# Nanobody design review: glyceraldehyde dehydrogenase medium chain

Target, the glyceraldehyde dehydrogenase medium chain (cutB) of Sulfolobus acidocaldarius: MYPPEFSYVRAESLQEALKFLEGNDNTRPLAGGQSLIPMLKLRVLSPDYILDINRLNELNYVKTSLNGVSIGALTRYHDILSNDIVKSKVPLMHHATRTIGDMQVRNMGTIGGAISNADPASDMPVVLTALNATIILSSASGSRSVKALDFFKGPFTTDTNKGELVTQIEVPVLDGYKTVYKKVVRRAGDYALASVALAIKLKGNEIEDIKLAYGGVHDKPFRAMEVEKNVIGKKLNDDLVKDIASKVSSQINPPSDHRGSSWYRREVVKVLTMKAFKEVA

Starting nanobody (VHH): QVQLVESGGGVVQPGRSLRLSCAASGFTFSDYYMGWYRQAPGKQRELVAYIYGSSGSTYYADSVKGRFTISRDNSKNTMYLQMNSLKPEDTAVYYCARGDWTGFDYFDYWGQGTQVTVSS

The site consisted mostly of loops. Target Pro120, Pro155, Phe156 and Pro255 offered nonpolar surface to CDR2 and CDR3, while the target's polar stretch from Ser256 to Arg259 met CDR1 and CDR3. CDR2 also hydrogen-bonded to target Asp219, and binder Leu47 and Tyr106 rested against a target helix at Val44.

All structures and binding outcomes here were computed, and none was measured experimentally. Residues are numbered sequentially along each chain, without an antibody scheme. Each trial mutated the baseline, meaning the best design up to that point.

## Trial 1

Tyr50→Trp + Trp101→Phe + Thr102→Ser + Gly103→Leu + Phe104→Pro improved predicted binding and became the baseline. In a shifted pose, Phe101 lay against target Pro120, Pro155 and Phe156, whereas tryptophan had met Pro120, Gly216 and Pro255. Leu103 covered target His258, which glycine had only grazed. Trp50 stayed on target Pro155 and Ser102 on target Arg259, each without its predecessor's hydrogen bond, and Pro104 made no lasting contact. Better nonpolar packing may have outweighed the lost bonds, but no single mutation can be credited.

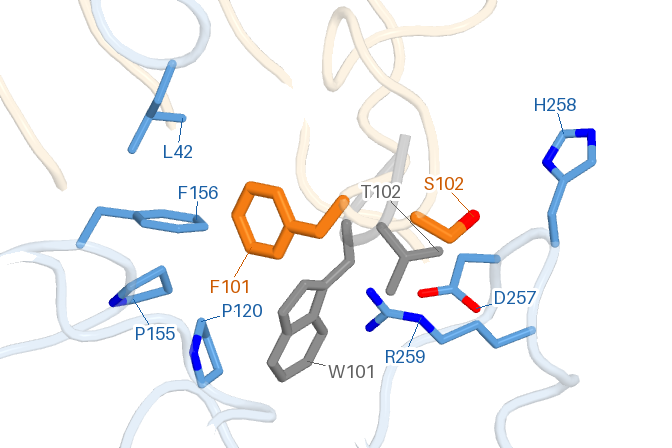
Trp101→Phe and Thr102→Ser, with old side chains gray, new ones orange, and target residues including Pro120, Pro155, Phe156 and Arg259 blue. Each close-up shows one of several predicted models, with close polar atoms joined by dashes; the description keeps to bonds found in a majority of the models.

## Trial 2

Ser54→Asn + Phe101→Trp scored slightly below the baseline and was dropped. Asn54 lost the serine's hydrogen bond to target Asn253, and Trp101 exchanged target Phe156 for Pro255. Losing either the polar bond or the contact between aromatic rings could explain the small cost.

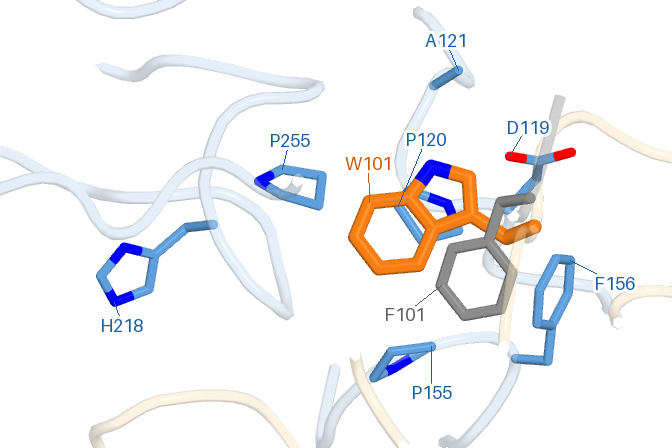
Phe101→Trp among target Pro120, Pro155, Phe156 and Pro255.

## Trial 3

Tyr59→Gln + Ser102→Arg was predicted to impair binding severely, so the baseline stood. The variant could not be placed reliably on the target, leaving no new contacts to interpret. Previously, Tyr59 had only brushed target Thr157, while Ser102 sat against target Arg259. A long, positive side chain beside that arginine is a plausible cause, though it was not tested alone.

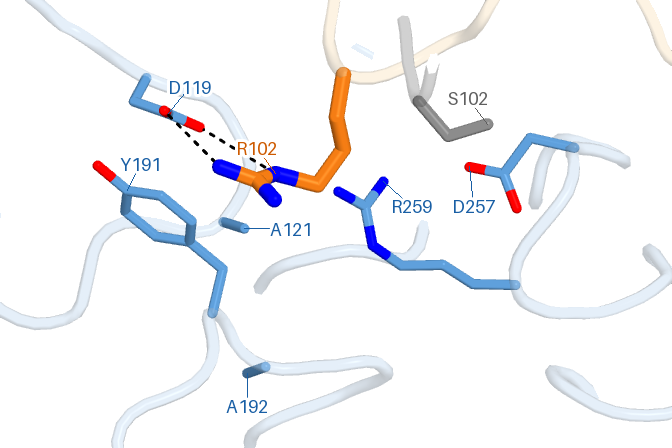
Ser102→Arg near target Tyr191, Asp257 and Arg259, with the old binder superimposed on the new pose.

## Trial 4

Gly53→Pro + Ser55→Gly + Phe101→Leu scored slightly above the baseline and was carried forward. Pro53 met target Pro255, where glycine had made no stable contact, and Gly55 gave up only marginal contacts. Leu101 kept target Pro120 and Phe156 but left Pro155. The pose shifted, and binder Tyr33 settled against target Pro155 and Pro255. Fuller coverage of these nonpolar rings may account for the modest gain.

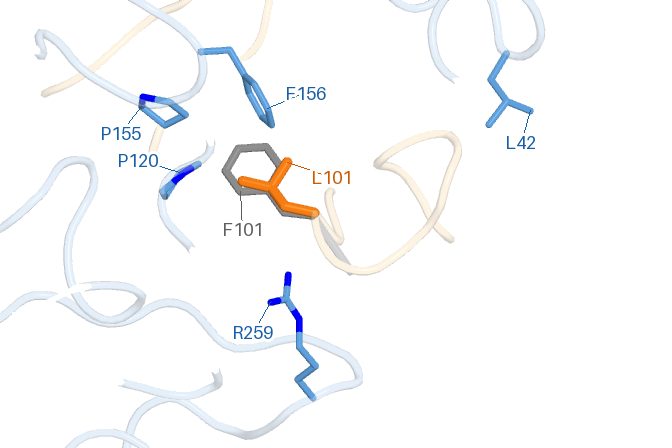
Phe101→Leu beside target Pro120, Pro155 and Phe156.

## Trial 5

Ser57→Asn + Leu101→Trp greatly reduced predicted binding and was discarded. Asn57 preserved the serine's hydrogen bond and packing with target Asp219. Trp101 again reached target Pro255 instead of Phe156, and binder Tyr106 came off target Val44. The bulky indole may have disturbed the seating of CDR3, although these contacts do not fully explain so large a drop.

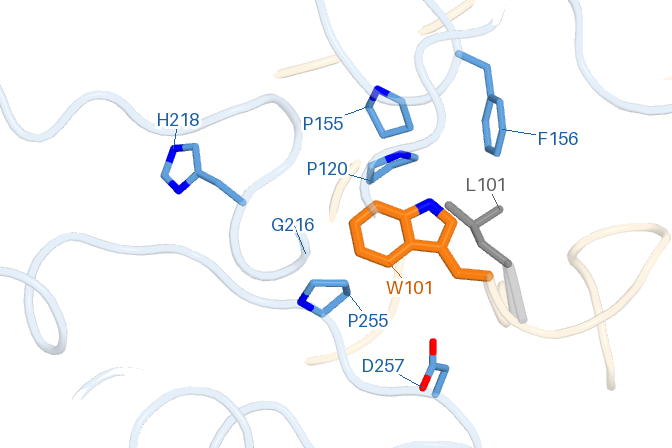
Leu101→Trp with target Pro120, Pro155, Phe156 and Pro255.

## Trial 6

Ser54→Asp + Leu101→Trp scored far below the baseline, which was retained. No dependable binding pose emerged. The mutations replaced a serine hydrogen-bonded to target Asn253 and a leucine lying against target Pro120 and Phe156. A negative charge at binder position 54 may have compounded the extra bulk at 101, but this is speculative.

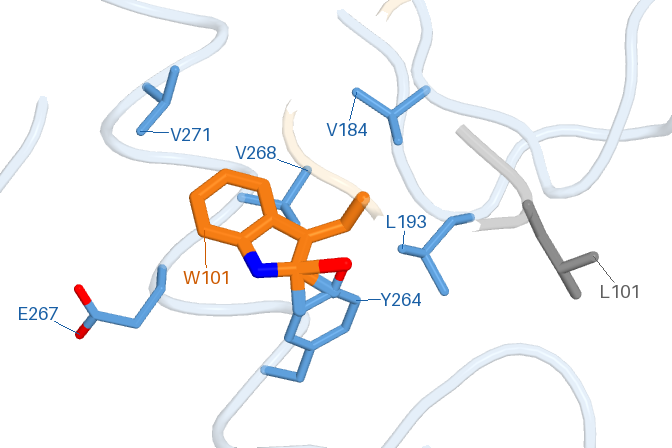
Leu101→Trp near target Val184, Leu193 and Tyr264, with the old binder overlaid on the new pose.

## Trial 7

Leu101→Trp + Leu103→Tyr was expected to reduce affinity slightly and was not kept. Tyr103 lay on target His258 as leucine had. As in trial 5, Trp101 traded target Phe156 for Pro255, and binder Tyr106 lost target Val44. The much milder penalty here suggests that the accompanying mutations influenced how the tryptophan variants fared.

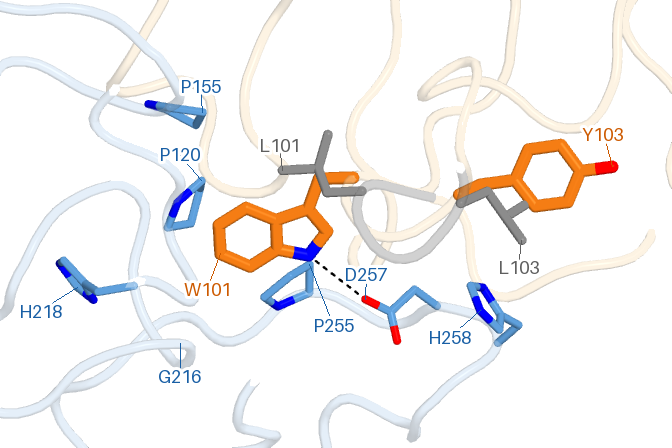
Leu101→Trp and Leu103→Tyr with target Pro120, Pro255 and His258.

## Trial 8

Ser57→Thr + Tyr106→Trp was predicted to improve binding and became the baseline. Thr57 held the hydrogen bond to target Asp219 but no longer packed against it. Trp106 spanned target Val44 and Phe156, as tyrosine had. Its larger ring may have covered this hydrophobic patch more fully, though the mutations were not tested separately.

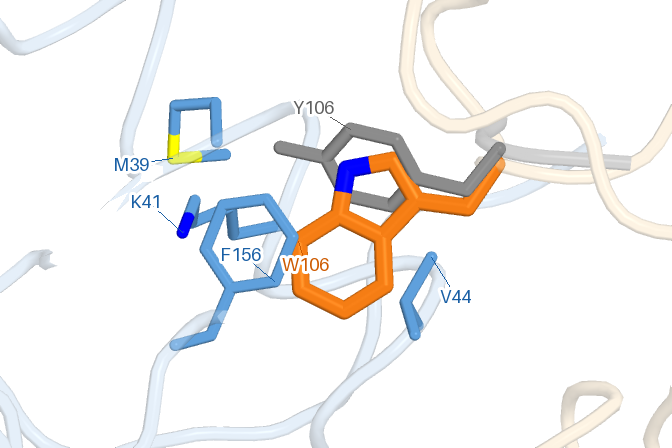
Tyr106→Trp beside target Met39, Lys41, Val44 and Phe156.

## Trial 9

Tyr33→Trp + Thr57→Ser + Leu101→Phe left predicted binding essentially unchanged, and the baseline stayed. Ser57 regained packing against target Asp219. Phe101 touched target Pro155 and Phe156, whereas leucine in this baseline reached only Phe156. Trp33, however, lost the tyrosine's contacts with target Pro155 and Pro255, so gains and losses may have cancelled.

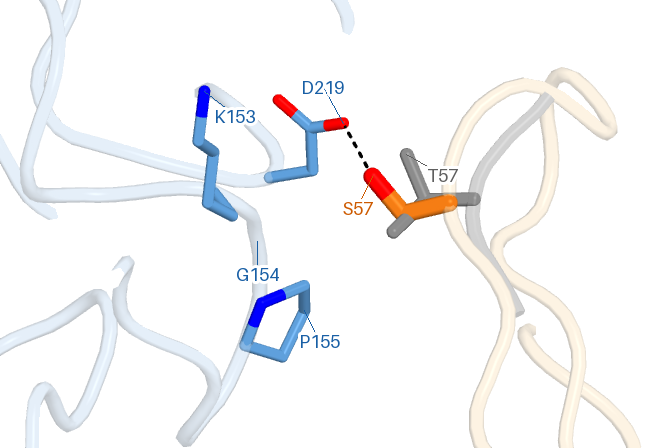
Thr57→Ser near target Lys153, Gly154, Pro155 and Asp219.

## Trial 10

Thr57→Ser + Leu101→Phe + Phe107→Met was expected to enhance affinity and was adopted. Ser57 and Phe101 made the same gains as in trial 9, this time with binder Tyr33 intact. Neither residue at binder position 107 engaged the target steadily, but binder Asp105 gained a salt bridge to target Arg43. The flexible methionine may have let CDR3 settle differently, although its effect cannot be separated from that of keeping Tyr33.

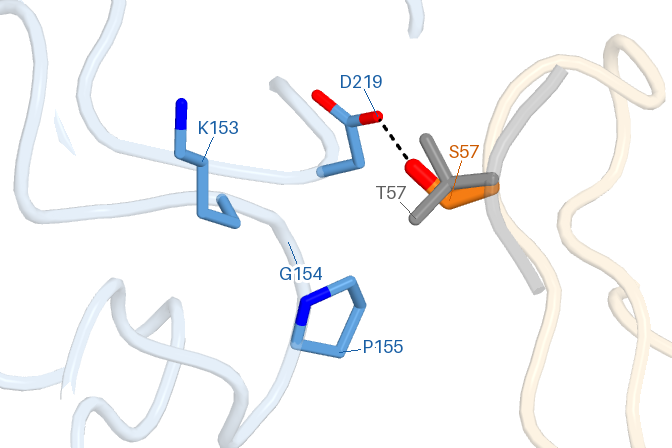
Thr57→Ser with target Asp219 and the Lys153 to Pro155 segment.

## Trial 11

Leu103→Phe + Met107→Phe reduced predicted binding and was set aside. Phe103 remained on target His258, and Phe107 had no stable target partner. Binder Pro104 lost a contact it had by then acquired with target Leu40, perhaps reflecting a poorer CDR3 fit. New framework contacts, including a salt bridge from binder Lys43 to target Glu5, evidently did not compensate.

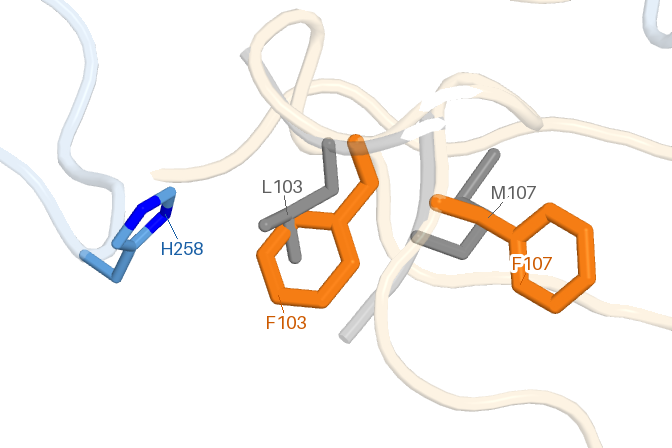
Leu103→Phe and Met107→Phe, shown with target His258.

## Trial 12

Met107→Phe + Tyr109→Pro scored slightly below the baseline and was not adopted. Neither position made a persistent target contact before or after, and binder Asp31 gained packing against target Ser256. The contacts do not explain the decline.

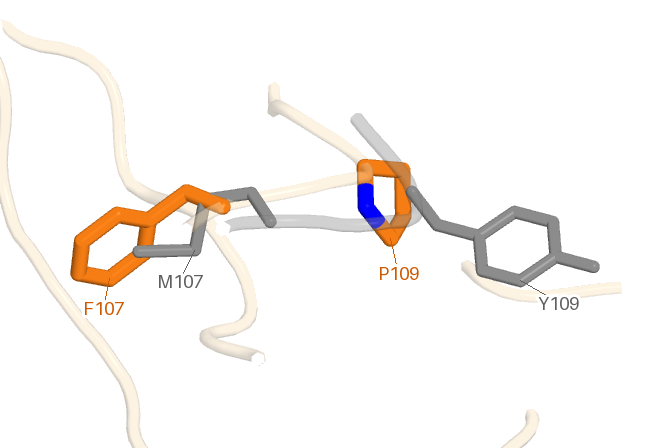
Met107→Phe and Tyr109→Pro, with no target residue near enough to draw.

## Trial 13

With Ser54→Arg + Leu103→Phe + Met107→Phe, predicted binding was about unchanged, and the baseline remained. Ser54 had by now only a glancing contact with target Asn253. Arg54 hydrogen-bonded to target Asn253, Ser262 and the Pro254 backbone, despite approaching the like charge of target Arg266. The other two mutations had been unfavorable together in trial 11, so arginine appears to have offset their cost, probably through its longer polar reach.

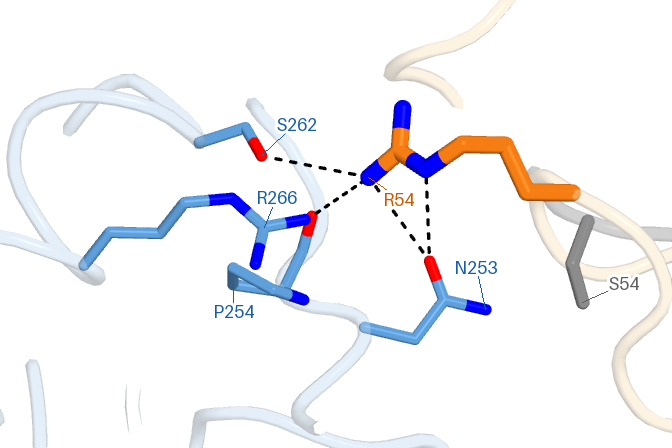
Ser54→Arg among target Asn253, Pro254, Ser262 and Arg266.

## Trial 14

Ser102→Asn + Met107→Phe was predicted to impair binding and was dropped. Asn102 replaced the serine's hydrogen bond to target His258 with bonds to target Asp257 and Arg259, while Phe107 again had no lasting target contact. Extra hydrogen bonds brought no net benefit. The cost could lie in the lost histidine bond, the removal of methionine, or both.

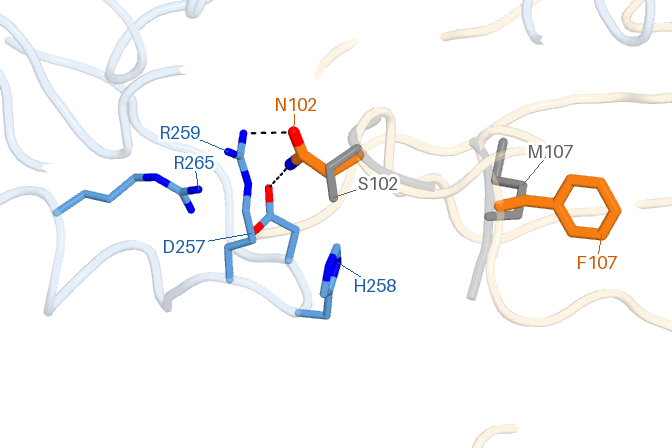
Ser102→Asn and Met107→Phe with target Asp257, His258 and Arg259.

## Trial 15

Leu103→Ile + Met107→Phe slightly reduced predicted binding, leaving the baseline in place. Ile103 still rested on target His258, position 107 remained without a steady partner, and binder Ser54 recovered its hydrogen bond to target Asn253. These contacts offer no clear reason for the loss, though an indirect effect of Phe107 on the loop is possible.

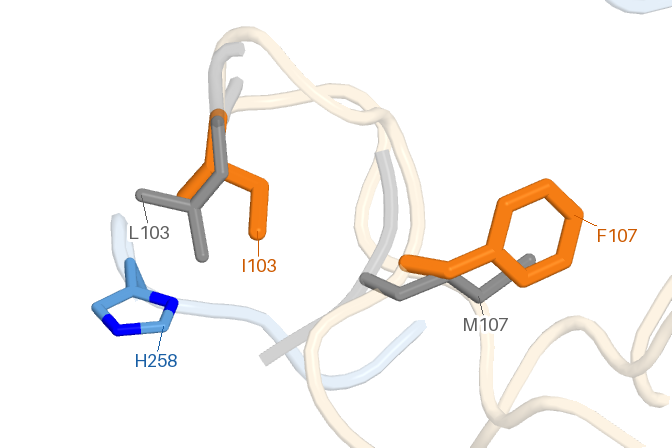
Leu103→Ile and Met107→Phe, shown with target His258.

## The best design and what the target favors

The best design came from trial 10: QVQLVESGGGVVQPGRSLRLSCAASGFTFSDYYMGWYRQAPGKQRELVAWIYPSGGSTYYADSVKGRFTISRDNSKNTMYLQMNSLKPEDTAVYYCARGDFSLPDWMDYWGQGTQVTVSS

It carried Tyr50→Trp + Gly53→Pro + Ser55→Gly + Trp101→Phe + Thr102→Ser + Gly103→Leu + Phe104→Pro + Tyr106→Trp + Phe107→Met. It scored far above the starting nanobody, with moderate confidence in the modelled interface.

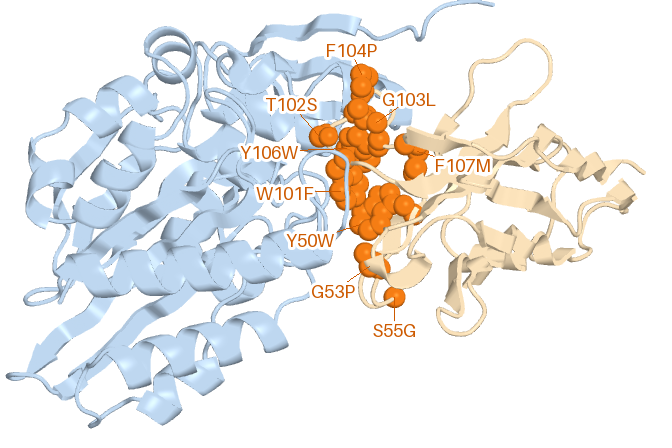
The final complex, with the target pale blue, the binder pale orange, and side chains that differ from the start as orange spheres.

The predictions favored nonpolar coverage of the target's exposed rings and adjoining helix. In CDR3, this meant phenylalanine or leucine at 101 against target Phe156, leucine at 103 on target His258, proline at 104 on target Leu40, and tryptophan at 106 across target Lys41, Val44 and Phe156. In CDR2, Trp50 and Pro53 covered target Pro155 and Pro255, respectively.

Small polar side chains were favored at binder positions 57 and 102, where serines hydrogen-bonded to target Asp219 and His258. Other polar links joined binder Asp31 to target Ser256, binder Tyr52 to the target backbone, binder Asp100 to target His258, and binder Asp105 to target Arg43. Methionine was the preferred residue at binder position 107 despite lacking a steady contact. Binder Arg54 looked promising but was never combined with it.

The predictions argued against restoring Trp101 or Phe107 in the binder, and variants carrying Arg102 or Asp54 had no reliable pose. Because every trial combined mutations, these preferences are firmer for the combinations than for any single residue.